The target is a sulfotransferase domain-containing protein from a Gammaproteobacteria bacterium.

Target sequence: MFETLKEFNNIVISGPQRSGTRIAARIVVEDAKKIYIDEKDLNYHDFRLLEWYLDRGNVVIQCPGLCHLLHRITTSSTLIIMTIRPIEEILASEVRCWNDQSKLIELYKYGYSNGVISRIKYDFWNNHQKPILNERAREINYQSLERHPLFIKDRKNFRWDQTQ

Starting nanobody, numbered sequentially along the chain: QVQLQESGGGLVQAGGSLRLSCAASGNTEDIIVMGWYRQAPGKEREFVAAIIDGRNKYYADSVKGRFTISRDNAKNTVYLQMNSLKPEDTAVYYCASILEGYWGQGTQVTVSS

Structure prediction before any mutation:
Amino acid sequence: MFETLKEFNNIVISGPQRSGTRIAARIVVEDAKKIYIDEKDLNYHDFRLLEWYLDRGNVVIQCPGLCHLLHRITTSSTLIIMTIRPIEEILASEVRCWNDQSKLIELYKYGYSNGVISRIKYDFWNNHQKPILNERAREINYQSLERHPLFIKDRKNFRWDQTQ
Amino acid sequence: QVQLQESGGGLVQAGGSLRLSCAASGNTEDIIVMGWYRQAPGKEREFVAAIIDGRNKYYADSVKGRFTISRDNAKNTVYLQMNSLKPEDTAVYYCASILEGYWGQGTQVTVSS
């Protein structure tokens, strides 16, 4: 993974909401030593802002709200990483966020119900987006992130969008 | 911007059938996943069915085998064929461009016993 990060000017981290995109991005930015762009800096889903940051270069961008548009990223020297998490774990995370009213509208919009939306997003990634992206596509399993030293630290200080 | 317009709702007896249609207009080239949700009085909106690309279809367990989703990509229209209807299928049915977050106004389906 680390050798591949050095080959690219930009790194985009995406996946279904609650699939670990923020923690994956924080791990990647620490190792890549690039400028971190959070999903809120994209107004959560503005693809033109995504392109704007990619054109400036030297960024790690976390954008779960754009996980269905990754194949449209044509900016050169951009690595795209999908976070892979079991659907049942995504559902458990969504249920915990349901009691947070500030997150309710986003959860409703992108996949509240039964994990079908996350399954659709992964099917679209596997069957359509990843083949188009080819060598620019990578996957990170959420389970592998839980063993990373930075994940243990972040888990205590930065969990599940409970921060302000 | 995308406008979604449902049609085909109405009153039907239990065991009957209805076909819902949803026409999409506006900037529709980016619509990847179309689907249906429903909301019964006093309940949360729930997923019913979705279709990607005209091929891959997904259904809620409560409607599998009874409902069929299909899509005419050339017309940007999605259909929901609802067979063997039950009183518990009574709800407002909403068409959605699921990943883009556009919603129709809803169409009432009422299944009498």

All structures and binding outcomes here are computed predictions, and none is measured in an assay.

## Trial 1: position 50

Relative to the starting design, our first reference, A to M at position 50 is predicted to disfavor complex formation. In CDR2, A50 only grazes target I120, and with methionine the complex cannot be modelled reliably. There may be too little room for the longer side chain.

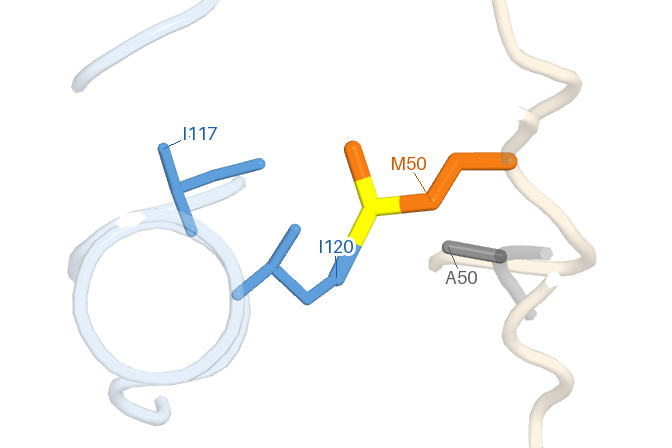
A to M at position 50 near target I117 and I120, with the old side chain gray, the new one orange and target residues blue. The close-ups each come from a single predicted structure, whose polar contacts are dashed; the description keeps to bonds found in a majority of the models.

## Trial 2: position 99

The predicted effect of L to Y at position 99 on binding is negative. L99, in CDR3, rests against target H68 and K121. The variant has no dependable pose, so a poor fit of the larger ring is only a guess.

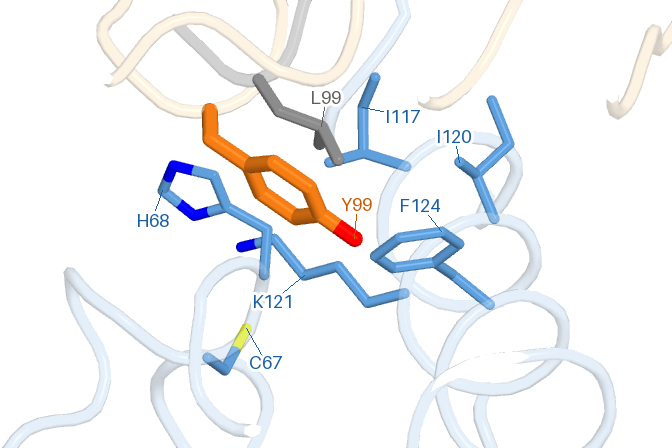
L to Y at position 99, with target H68, I117, K121 and F124.

## Trial 3: position 98

I to V at position 98 strengthens the modelled interaction. I98 in CDR3 lies against target I117, which the shorter valine hardly reaches. Binder framework residue F47 gains contact with I117, while binder I52 loses target I120. Removing a methyl group may let the framework settle against this hydrophobic spot. V98 joins the reference.

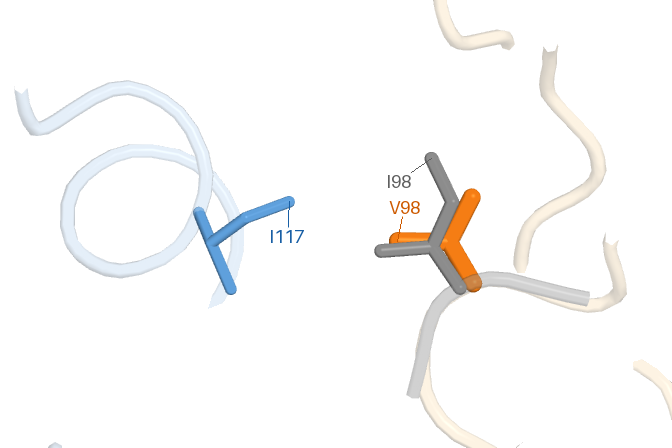
I to V at position 98, beside target I117.

## Trial 4: position 101

G to R at position 101 is predicted to leave binding about the same. The CDR3 glycine has no lasting target contact, whereas arginine leans on target H45 and hydrogen bonds to it. The cost of ordering a flexible side chain may offset that gain. The reference keeps G101.

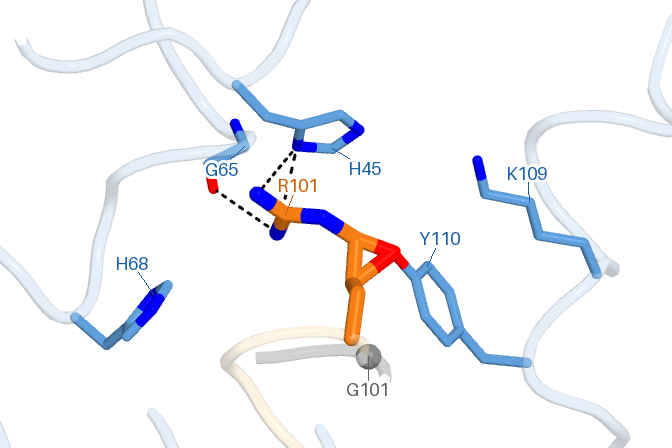
G to R at position 101, with target H45, H68 and Y110.

## Trial 5: position 56

N to Y at position 56 leaves the binder's predicted hold looser than in the reference. N56 in CDR2 brushes target N127, but tyrosine finds no steady partner. The pose moves and binder F47 loses target I117, suggesting that the ring disturbs the fit.

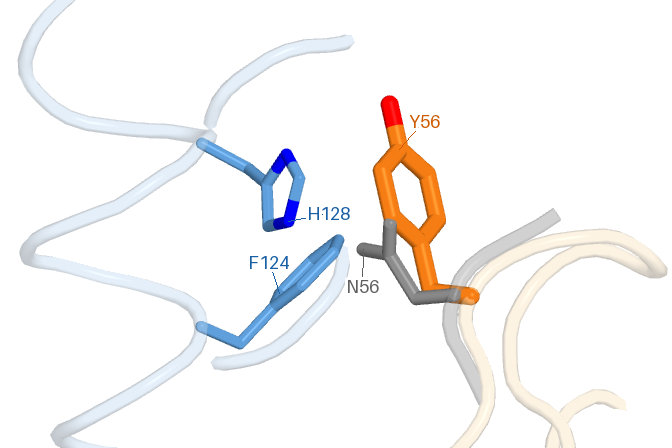
N to Y at position 56 near target F124 and H128, with the old binder laid onto the new pose.

## Trial 6: positions 30, 32 and 99

Together, D to E at position 30, I to V at position 32 and L to P at position 99 are expected to hurt binding severely. In the reference, CDR1 residues D30 and I32 supply a salt bridge to target R72 and packing against target F124, while L99 meets target H68 and K121. No reliable pose emerges. Proline could distort CDR3, but the mutations cannot be judged separately.

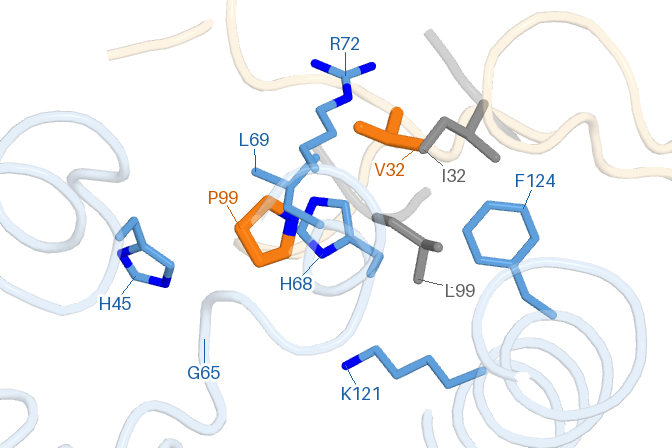
L to P at position 99 and I to V at position 32, with target H68, R72, K121 and F124.

## Trial 7: positions 30, 58 and 98

Relative to the reference, D to E at position 30, Y to L at position 58 and V to L at position 98 strongly disfavor the modelled complex. E30 loses the salt bridge to target R72. In CDR2, Y58 covers target V116, I120 and D123 and hydrogen bonds to D123, whereas leucine keeps only I120. L98 meets target I117, and binder F47 loses it. Any of these losses could contribute.

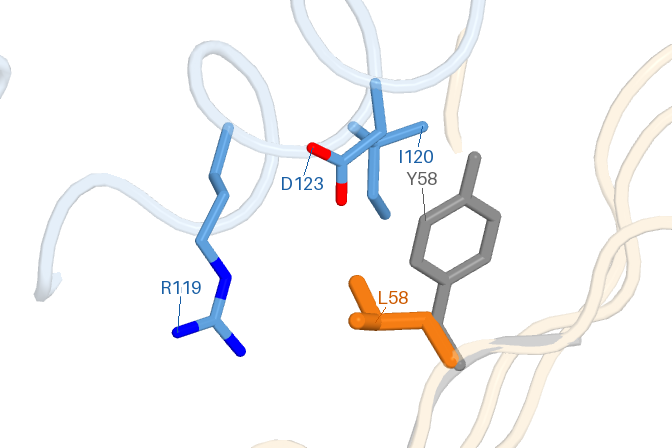
Y to L at position 58 with target R119, I120 and D123, the old binder laid onto the new pose.

## Trial 8: position 58

The computed effect of Y to I at position 58 is strongly negative. No trustworthy pose remains. Isoleucine offers neither a broad ring to cover target V116 and I120 nor a hydroxyl for target D123, so one or both features probably matter.

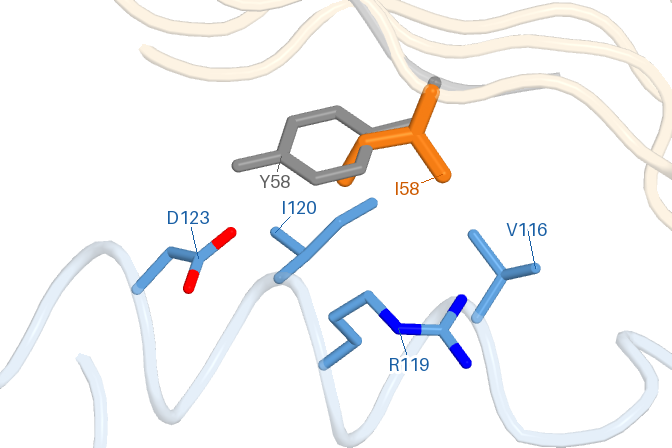
Y to I at position 58 with target V116, R119, I120 and D123, the variant laid onto the earlier pose.

## Trial 9: position 98

V to F at position 98 weakens the predicted interaction. Phenylalanine presses on target I117 where valine only skims it, and the pose shifts. Binder I52 regains target I120, while binder F47 loses I117, reversing the exchange in trial 3. Bulk here seems to keep the framework off I117.

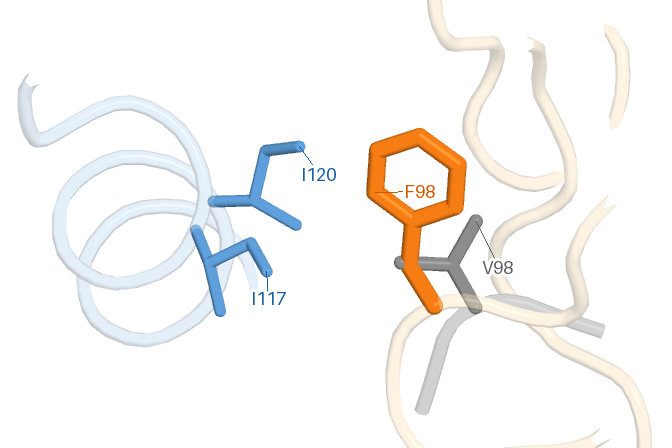
V to F at position 98, with target I117 and I120.

## Trial 10: positions 30, 32 and 100

D to W at position 30, I to Y at position 32 and E to D at position 100 are together predicted to strengthen binding. W30 trades the salt bridge for packing against target F47, L69 and R72. Y32 retains target F124, adds packing on H71, and hydrogen bonds to H71 and R72. In CDR3, D100 hydrogen bonds to target H68, which E100 scarcely reaches. Aromatics plausibly suit this mixed greasy and polar patch, though no single mutation can take the credit. All three enter the reference.

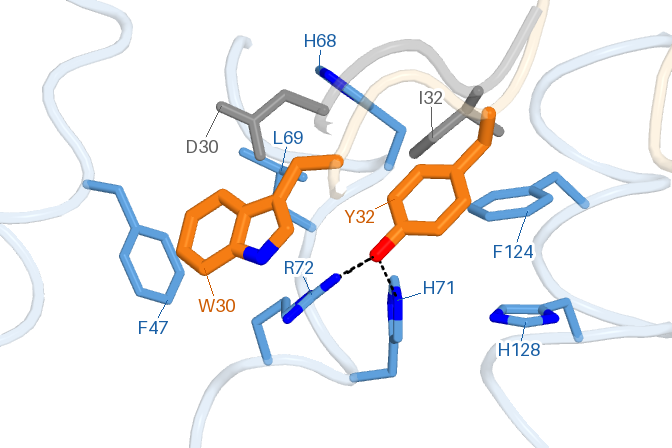
I to Y at position 32 and D to W at position 30, with target F47, L69, H71, R72 and F124.

## Trial 11: positions 32, 99 and 100

Y to H at position 32, L to F at position 99 and D to V at position 100 leave the modelled hold much looser. H32 keeps a hydrogen bond to target R72 and meets L69, but gives up H71 and F124. F99 adds target I117 yet loses the backbone hydrogen bond to target Y110, and V100 cannot hydrogen bond to target H68. The pose shifts, taking W30 off target F47 and R72 and onto D46. The new contacts apparently fail to replace the old.

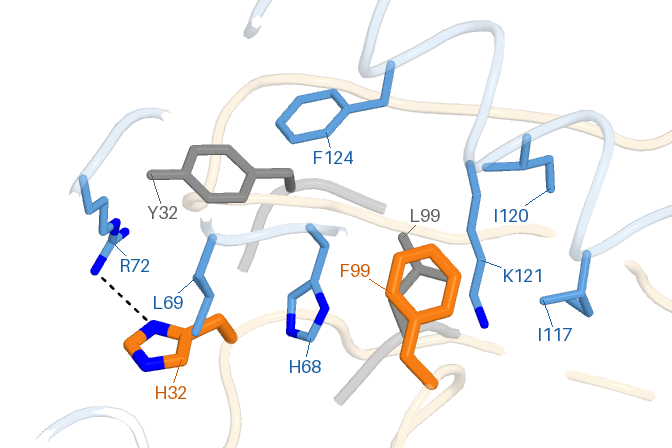
L to F at position 99 and Y to H at position 32, with target H68, L69, R72, I117 and K121.

## Trial 12: positions 30, 32 and 58

Combining W to V at position 30, Y to E at position 32 and Y to T at position 58 hurts predicted binding badly. V30 makes no stable contact. E32 forms a salt bridge with target R72, hydrogen bonds to H71 and still meets F124, but T58 only grazes target D123. Binder F47 also loses target S113 and I117. The salt bridge and scattered gains elsewhere seem unable to make up for three lost aromatics.

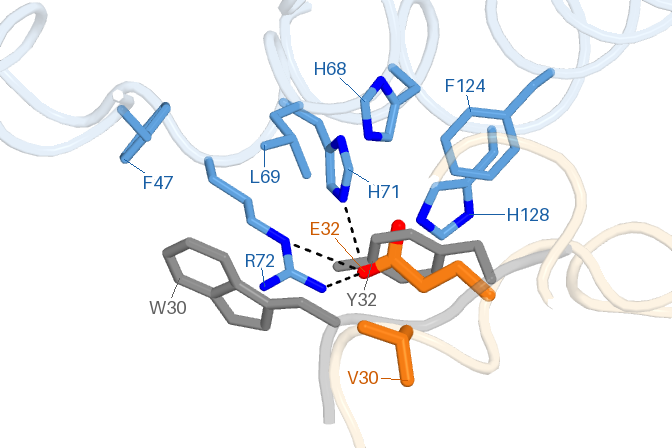
Y to E at position 32 and W to V at position 30, with target F47, L69, H71, R72 and F124.

## Trial 13: position 32

Relative to the reference, Y to R at position 32 is predicted to disfavor complex formation. Arginine keeps target F124 and hydrogen bonds to H128, but gives up tyrosine's bonds to H71 and R72. Binder L99 gains F124, while W30 loses target F47. A positive charge may sit poorly beside target R72.

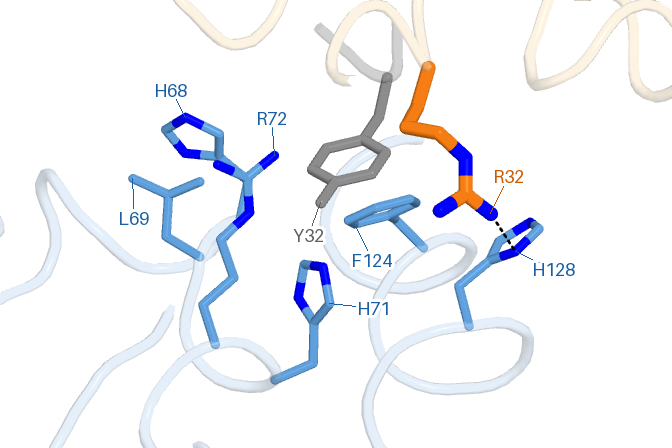
Y to R at position 32, with target H71, R72, F124 and H128.

## Trial 14: position 54

The predicted effect of G to E at position 54 on binding is positive. Neither residue at this CDR2 position touches the target consistently, so contacts do not explain the result. E54 is carried into the reference.

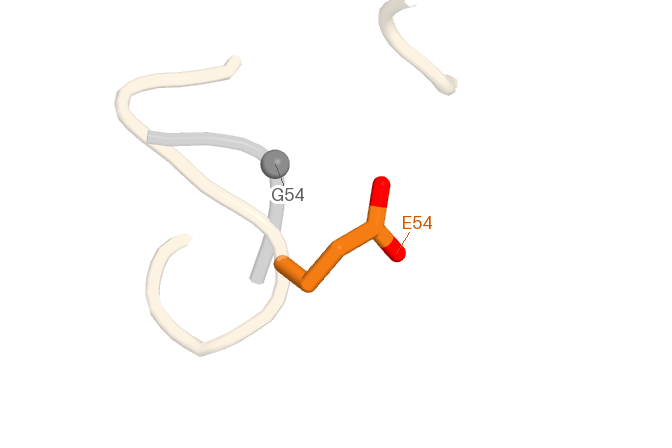
G to E at position 54, with no target residue close enough to draw.

## Trial 15: positions 98, 99 and 100

V to E at position 98, L to V at position 99 and D to N at position 100 greatly weaken the computed interaction. In the reference, V98 lies near target L107 and I117, L99 meets H68 and K121, and D100 hydrogen bonds to H68. The variant cannot be placed with confidence. A charge at the hydrophobic site around position 98 may be costly, but that mutation is not tested alone.

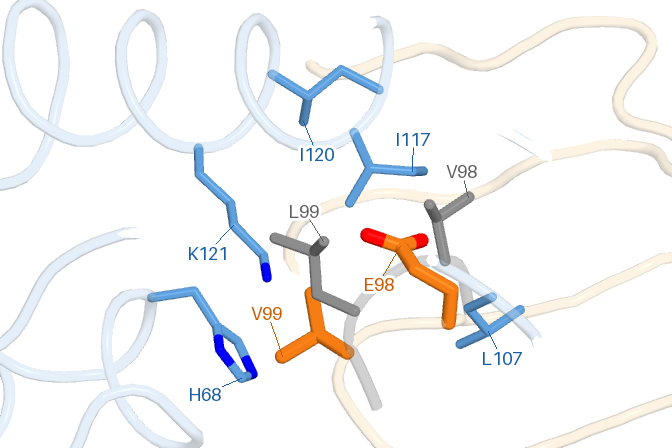
L to V at position 99 and V to E at position 98 with target H68, L107, I117 and K121, the variant laid onto the earlier pose.

## What the predictions favor

The best design comes from trial 14 and carries W30, Y32, E54, V98 and D100. It is predicted to bind far better than the start, with a confidently modelled interface.

Final sequence: QVQLQESGGGLVQAGGSLRLSCAASGNTEWIYVMGWYRQAPGKEREFVAAIIDERNKYYADSVKGRFTISRDNAKNTVYLQMNSLKPEDTAVYYCASVLDGYWGQGTQVTVSS

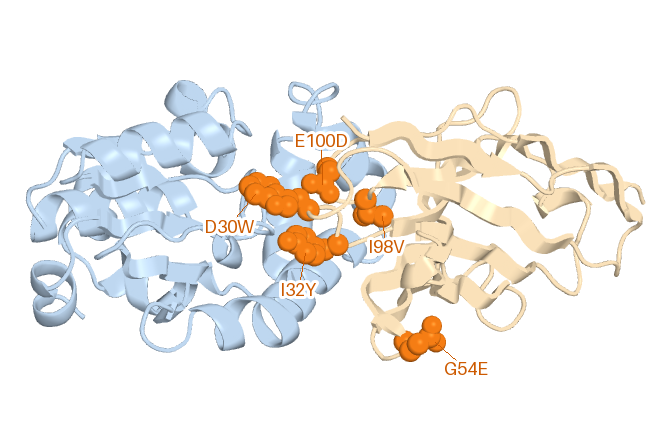
The final complex, with the target pale blue, the binder pale orange and side chains that differ from the start as orange spheres.

The predictions favor CDR1 aromatics against the target patch of F47, L69, H71, R72 and F124: W30 for broad packing, and Y32 for packing plus hydrogen bonds. In the final model, binder E29 supplies a salt bridge to R72.

Along the target helix bearing V116, I120 and D123, they favor Y58, with its ring and hydroxyl, supported by hydrophobic binder residues V33, F47 and I52. Binder N56 hydrogen bonds to target N127, and E54 is preferred to glycine for unclear reasons.

In CDR3, they favor a small hydrophobic residue at 98 and leucine at 99 against target H68 and K121. D100 hydrogen bonds to H68, although its separate benefit is untested.

The predictions argue against M50, Y56, F98, Y99, R32 and especially I58. Added contacts alone, as with R101, need not improve predicted binding.